A phenylalanine sits in the loop between two helices of liver-type fatty acid-binding protein, offering an antibody a hydrophobic foothold on a surface rich in charged side chains. The variants of an antibody Fv compared here are all directed at this site. Every structure and binding outcome described comes from computation, not from experiment.

Target sequence: MAFNGKYELQSQENLEAFMKAIGFPDDLIQKGKDVKSVTEFVQNGNHFVVTTTSGPRVQRNEFTVGEEAELETMTGEKIKTTVNLVDGKLVANLKGVTSVTEVSGDLLIDVLTLNDIVFKRTSKRI

Starting Fv: VH: EVQLVQSGAEVKKPGASVKVSCKASGYSFYMSLIHWVRQAPGQGLEWIGGIEPQFDFTIYRRKFQGRVTMTADTSTSTVYMELSSLRSEDTAVYYCARNFFGGLEYWGQGTLVTVSS VL: DVQVTQSPSSLSASVGDRVTITCRSSQSYNKDDGYNFLSWYLHKPGKAPQLLIYEVSNRASGVPDRFSGSGSGTDFTLTISSLQPEDFATYYCMQNYDGPLTFGQGTKVEIK

Predicted starting complex, target first:
Amino acid sequence: MAFNGKYELQSQENLEAFMKAIGFPDDLIQKGKDVKSVTEFVQNGNHFVVTTTSGPRVQRNEFTVGEEAELETMTGEKIKTTVNLVDGKLVANLKGVTSVTEVSGDLLIDVLTLNDIVFKRTSKRI
Amino acid sequence: EVQLVQSGAEVKKPGASVKVSCKASGYSFYMSLIHWVRQAPGQGLEWIGGIEPQFDFTIYRRKFQGRVTMTADTSTSTVYMELSSLRSEDTAVYYCARNFFGGLEYWGQGTLVTVSS
Amino acid sequence: DVQVTQSPSSLSASVGDRVTITCRSSQSYNKDDGYNFLSWYLHKPGKAPQLLIYEVSNRASGVPDRFSGSGSGTDFTLTISSLQPEDFATYYCMQNYDGPLTFGQGTKVEIK
């Protein structure tokens, strides 16, 4: 399955602007810039289990494309939403944030859009 | 749904320390920021500091710098606020609350700390 | 730190009245990043504070339509369009300019 694998975060574009938008003070933004994370996708057909490990913290989301699921917002709140597969990309709306996730070769690309801010995370298959 | 549940009331003597816990449920610590706020009797609300619990990154109000330490235990989804060298003016109800676009959504029920001399 | 001052410190009003509470900050919000994190809270004795308004004018989830926020620069307003019996409380504004959070001194609203 196209998404299966483990991916290690390589870069984050516009992280500071995104963190400011959700209310983080600059001191905490600067401390968080170099945080490492690993994301694992387990895909079985249209069913996904996505696990992100960042230091001691583990975030797990489980969903089936096209079906309502409980997913976590960027502020950590769990909400009911639907993940759709559009042109090979996973697309979801998370309470004002549009999430688009794709695999391109060995790269996992997450694009989070909040108003004018496009926060892009690029991770590499390991 | 998000809930923040705090530890119970404490009675302390001047010079002691107190450690208040705040356990989160229905809520991930990913890109999370937890603030601590207190209210002394007859007073308004006063911010103490905040913690990003994934890595224990903290920001403290200057007034509390050197007396306050915030930590997190990710295995139990709990953050802690420890205040040392307690004084009678530290008698207050202490709240944890979660950052939501710069405001404080979801508050713990509060923990009364009484410092008696 | 940015300071905020609320007005009035207390008021009495009847059910159905329009109530206006103001909050003035010591520093104008003019950051080029475009964010103003001024928020409003309701606080009743024995309860935790409740978020009413965030980012000046956005109602938090579950907050009735009678609550609205407005303002810019240094001057901000919470309006209760038609006061209800459950709105008896102390109201706080809070500014959040880059980390240090500062609350106003509170406005006690008493219902006759």

Antibody residues are marked HC (heavy chain) or LC (light chain) and numbered sequentially along each chain; unmarked residues belong to the target. In the starting model, HC Leu33 rests on that phenylalanine, Phe24. CDR-H2 meets the helix bearing Lys31, CDR-H1 reaches Gly76, and CDR-H3 contacts Ile22.

Trial 1 combines HC Ser32→Asp in CDR-H1 with HC Phe101→Ser in CDR-H3, and predicted binding is weaker. Originally, HC Ser32 only grazes Phe24, whereas HC Phe101 packs against Ile22 and Leu114 and shares a backbone hydrogen bond with Ile22. The variant cannot be placed reliably on the target. Losing the ring and adding a charge near Phe24 are both plausible causes. The starting design remains the current lead.

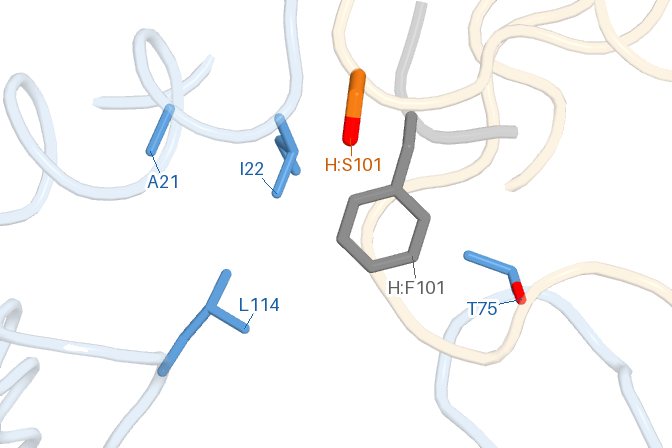
HC Phe101→Ser near Ile22 and Leu114, with the old side chain gray, the new one orange and target residues blue. The close-ups each come from a single predicted structure, whose polar contacts are dashed; some don't hold up in repeat predictions, and the text doesn't count them.

Trial 2 pairs HC Phe57→Trp in CDR-H2 with LC Asp98→Arg in CDR-L3, leaving predicted binding essentially unchanged. The larger ring keeps Lys31 and Gly32 and also reaches Val35. The arginine gives up the aspartate's hydrogen bond to the Asp26 backbone and finds no lasting partner. The effects may be small or may cancel, and neither replacement is kept.

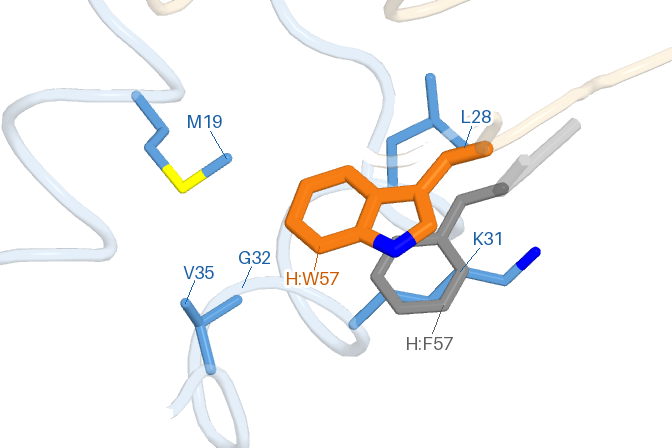
HC Phe57→Trp beside Lys31, Gly32 and Val35.

Trial 3 introduces HC Tyr27→Glu in CDR-H1 and LC Asn58→Lys in CDR-L2, giving a better predicted binder. The tyrosine lies against Gly76, while the glutamate only brushes the stretch from Thr75 to Lys78. LC position 58 makes no consistent contact in either form. The contacts do not explain the gain, and both replacements pass into the current lead.

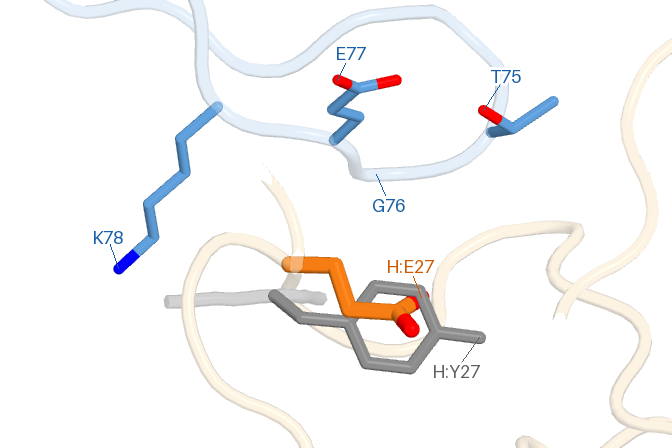
HC Tyr27→Glu alongside Thr75, Gly76, Glu77 and Lys78.

In trial 4, with HC Tyr30→Phe and HC Phe57→Tyr, the modelled interface improves. HC position 30, in CDR-H1, keeps its Gln59 contact and backbone hydrogen bond with Gly76 but leaves Met74. At HC position 57, the ring retains Lys31, trades Gly32 for Pro25, Asp27 and Leu28, and gains a hydrogen bond to Asp27. That broader contact is a likely benefit, although this trial alone cannot separate the replacements. Both are carried forward.

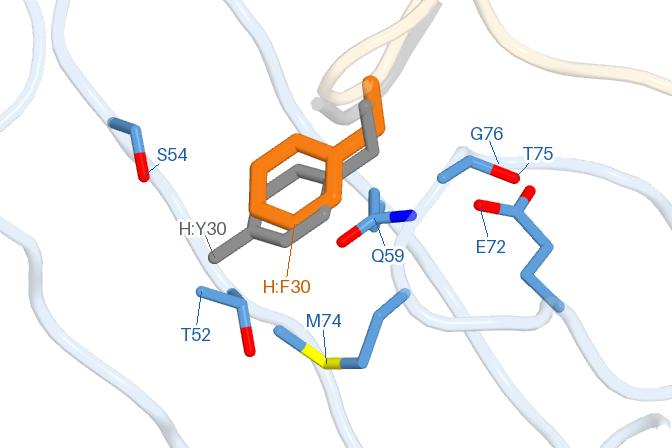
HC Tyr30→Phe near Gln59, Met74 and Gly76.

Trial 5 makes the single reversion HC Tyr57→Phe, and predicted binding is much weaker. Without its hydroxyl, the ring returns to Lys31 and Gly32, losing the Asp27 hydrogen bond and the packing against Pro25 and Leu28. This isolates the value of the tyrosine, which stays, and suggests that a polar tip suits a position flanked by the charges of Asp27 and Lys31.

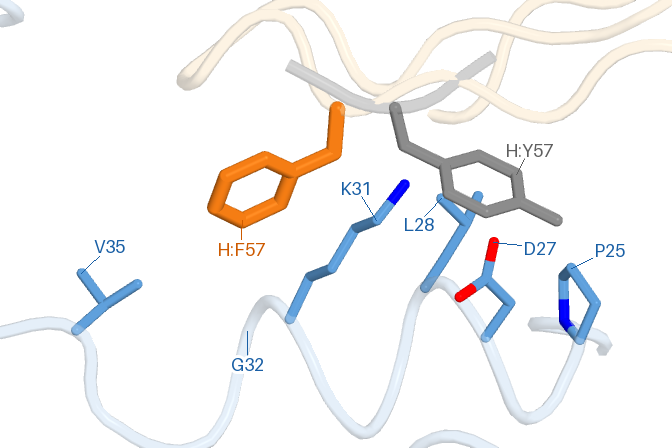
HC Tyr57→Phe among Pro25, Asp27, Leu28, Lys31 and Gly32.

Trial 6 couples HC Tyr57→Phe with LC Asn96→Phe in CDR-L3, and the variant greatly underperforms in silico. Where the asparagine scarcely reaches Gly23, LC Phe96 covers Gly23, Phe24 and Pro25. HC Phe57, however, again loses Pro25, Asp27 and Leu28. The extra packing on the loop evidently does not make up for the reversion, and the current lead stands.

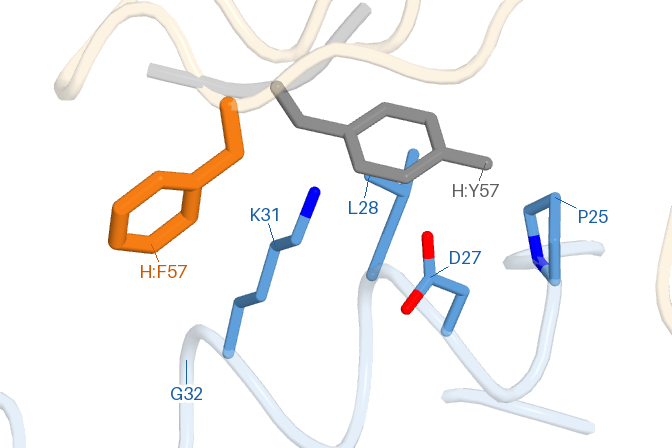
HC Tyr57→Phe in the double variant, with Asp27, Leu28 and Lys31.

Trial 7 tests HC Tyr57→Ile, which is predicted to impair binding severely. Isoleucine still touches Leu28 and Lys31, but its short, branched hydrocarbon misses Pro25 and cannot hydrogen-bond to Asp27. Farther away, HC Glu1 and HC Gly26 lose backbone hydrogen bonds with Lys78. Hydrophobic contact with this helix appears insufficient, and the tyrosine is retained.

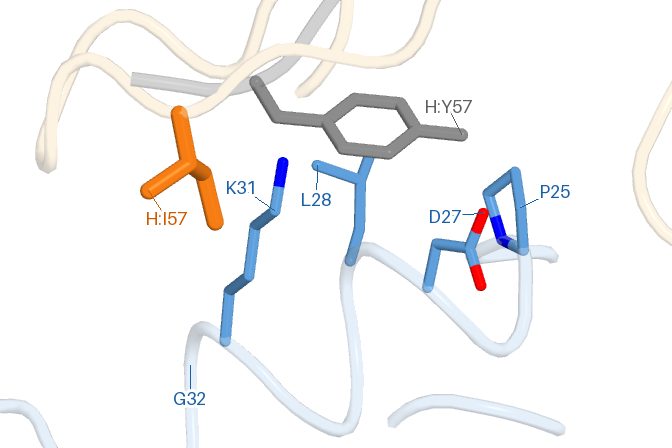
HC Tyr57→Ile next to Asp27, Leu28 and Lys31.

Trial 8 brings together HC Ser32→Leu and HC Tyr57→Met, producing a far poorer predicted binder. The leucine, like the serine before it, only skims Thr75. The flexible methionine settles on Lys31 and Gly32, as phenylalanine does, without engaging Asp27. This fits the other nonpolar replacements at HC position 57, though the leucine may share the responsibility. Neither is adopted.

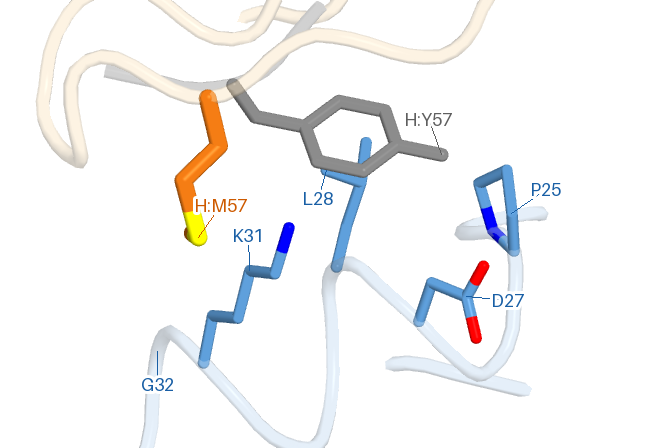
HC Tyr57→Met near Asp27, Lys31 and Gly32.

Trial 9 makes the CDR-H2 replacement HC Phe55→Leu, and predicted binding is stronger. The phenylalanine lies against Met19, Leu28, Gly32 and Val35; the smaller leucine instead meets Lys31, Pro56 and Arg57. Two hydrogen bonds from the CDR-H2 backbone to Arg57 disappear, but HC Glu52 gains a salt bridge to that arginine, and HC Phe30 adds packing against Arg57 and Met74. The benefit may therefore come from how the neighbours rearrange around Arg57. This variant becomes the current lead.

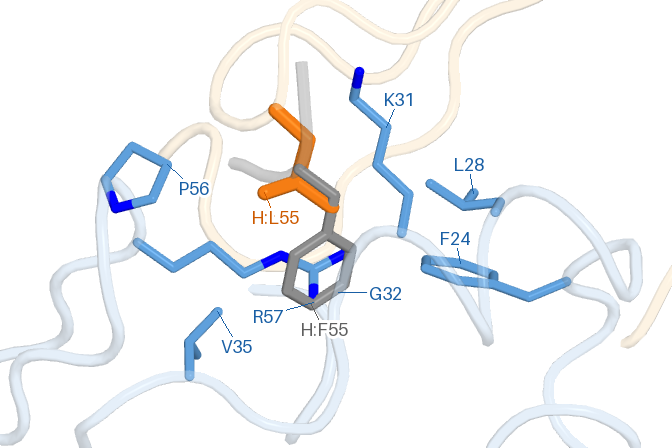
HC Phe55→Leu with Leu28, Lys31, Val35, Pro56 and Arg57.

In trial 10, with HC Glu27→Arg and HC Glu52→Tyr, the modelled interface deteriorates sharply. HC position 27 exchanges glancing contacts around Glu77 for packing against Lys80. In CDR-H2, HC Tyr52 preserves contact with Phe24 and Leu28 and bonds to the Thr75 backbone, but a neutral ring cannot supply the salt bridge to Arg57. The antibody also shifts on the target, losing hydrogen bonds to Glu72 and Lys78. Either replacement could be responsible, and both are dropped.

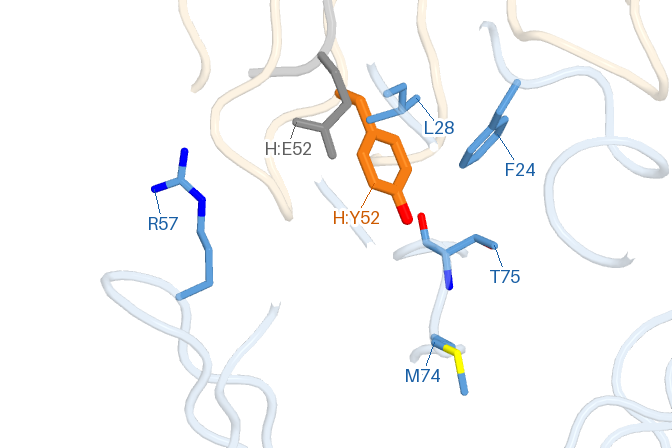
HC Glu52→Tyr among Phe24, Leu28, Arg57 and Thr75.

Trial 11 examines HC Gln54→Glu in CDR-H2, and predicted binding is far weaker. An acid near Arg57 might seem complementary, yet the glutamine packs against that residue while the glutamate hardly reaches it. The salt bridge from HC Glu52 is also lost, along with two CDR-H1 backbone hydrogen bonds. A second negative charge in this loop may disturb the existing pairing, so the glutamine remains.

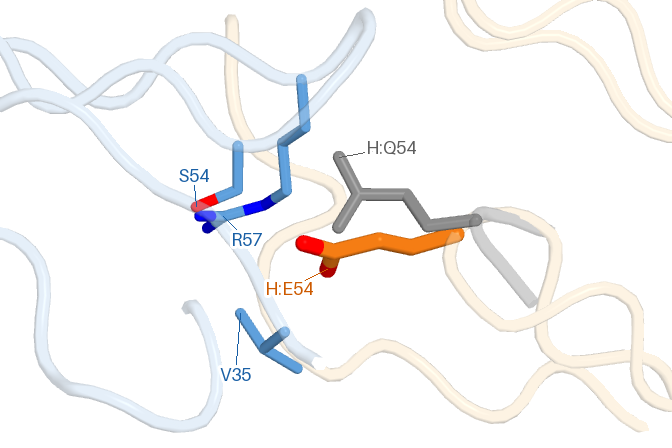
HC Gln54→Glu near Val35, Ser54 and Arg57, with the old binder superimposed on the new pose.

Trial 12 applies HC Tyr57→Gln, and the variant performs about as well in silico as the current lead, which is retained. Glutamine keeps only the Lys31 contact, while HC Ile59 picks up Pro25. Neither the ring nor the Asp27 hydrogen bond is thus indispensable here. Polarity may be what tyrosine and glutamine have in common, although the nonpolar residues were all tested before HC Leu55 was present, which limits the comparison.

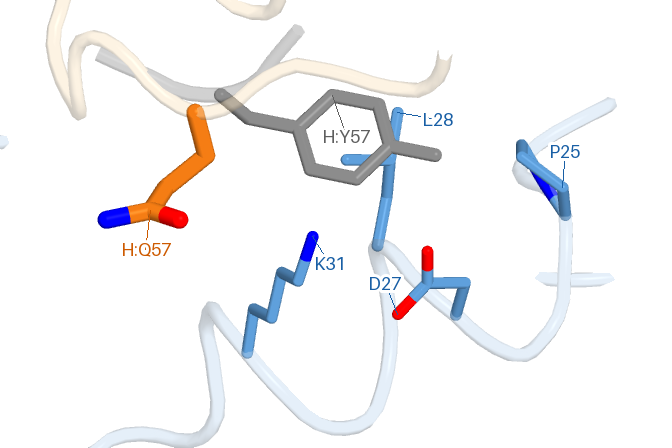
HC Tyr57→Gln beside Pro25, Asp27, Leu28 and Lys31.

Trial 13 joins HC Phe30→Ser to HC Asn99→Gln in CDR-H3, a pair predicted to impair binding greatly. The serine forms hydrogen bonds to Arg57 and Glu72, but forfeits the ring's packing across Arg57, Val58, Gln59 and Met74, as well as the backbone bond with Gly76. At HC position 99, the longer amide bonds to the backbone of Gly23 instead of Ile22. The new polar contacts apparently fail to compensate, and the pair is set aside.

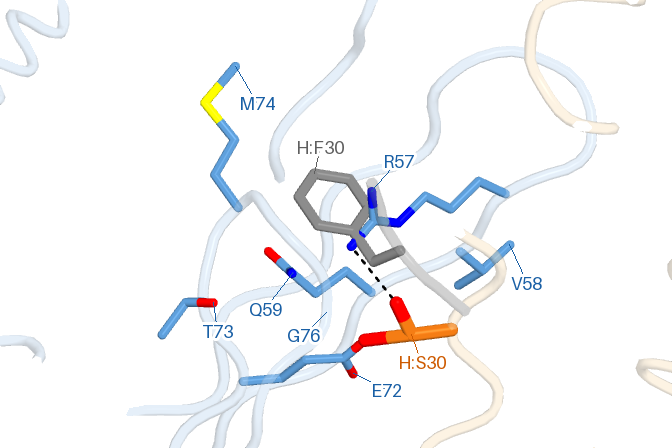
HC Phe30→Ser in the double variant, near Arg57, Gln59, Glu72 and Met74.

Trial 14 takes HC Phe30→Ser alone, and it is a much poorer predicted binder than the current lead. The serine makes only marginal contact with Thr75 and Gly76. CDR-H1 loses backbone bonds to Gly76 and Lys78, and HC Glu52 loses its salt bridge. This replacement is sufficient for a large loss, which suggests that the ring both covers the target's strands and steadies the surrounding contacts.

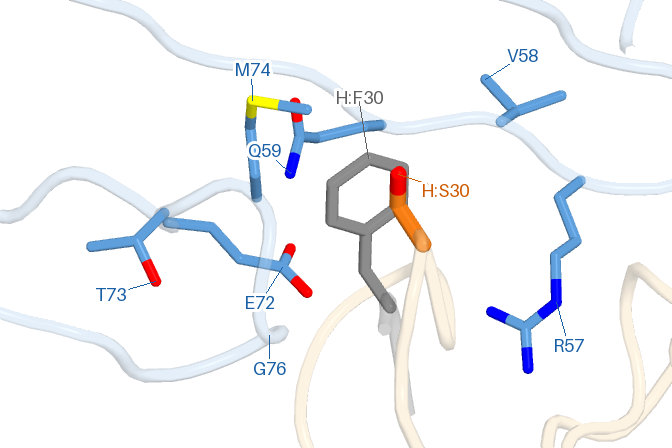
HC Phe30→Ser alone, near Arg57, Gln59, Met74 and Gly76.

The best design overall is that of trial 9, a far better predicted binder than the start, with a confidently modelled interface. It carries HC Tyr27→Glu, HC Tyr30→Phe, HC Phe55→Leu, HC Phe57→Tyr and LC Asn58→Lys.

Final Fv: VH: EVQLVQSGAEVKKPGASVKVSCKASGESFFMSLIHWVRQAPGQGLEWIGGIEPQLDYTIYRRKFQGRVTMTADTSTSTVYMELSSLRSEDTAVYYCARNFFGGLEYWGQGTLVTVSS VL: DVQVTQSPSSLSASVGDRVTITCRSSQSYNKDDGYNFLSWYLHKPGKAPQLLIYEVSKRASGVPDRFSGSGSGTDFTLTISSLQPEDFATYYCMQNYDGPLTFGQGTKVEIK

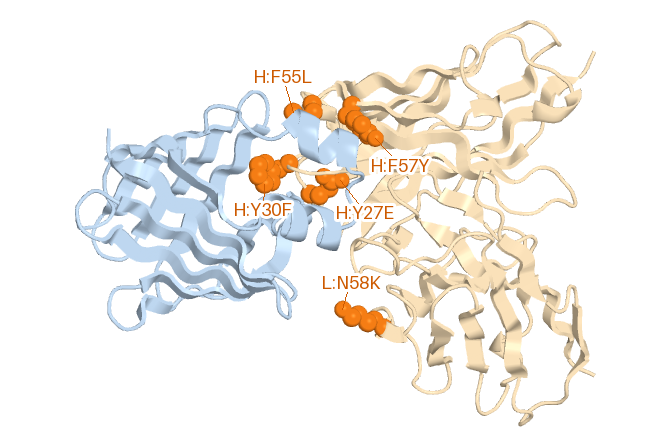
The final complex, with the target pale blue, the binder pale orange and side chains that differ from the start as orange spheres.

Against this target, the predictions favor an aromatic ring at HC position 30, lying across Arg57 to Gln59 and Met74, with the CDR-H1 backbone bonded to Gly76 and Lys78. Around Arg57, they favor neutral glutamine at HC position 54 and leucine over phenylalanine at HC position 55, an arrangement in which HC Glu52 supplies the salt bridge. HC position 57 fares best with a polar-tipped side chain, tyrosine or glutamine, beside Lys31. Hydrophobic contacts from HC Leu33 to Phe24 and from HC Phe101 to Ile22 and Leu114 persist in the best model, although no trial isolates their worth. The predictions argue against serine at HC position 30, a second acid at HC position 54, and purely nonpolar side chains at HC position 57.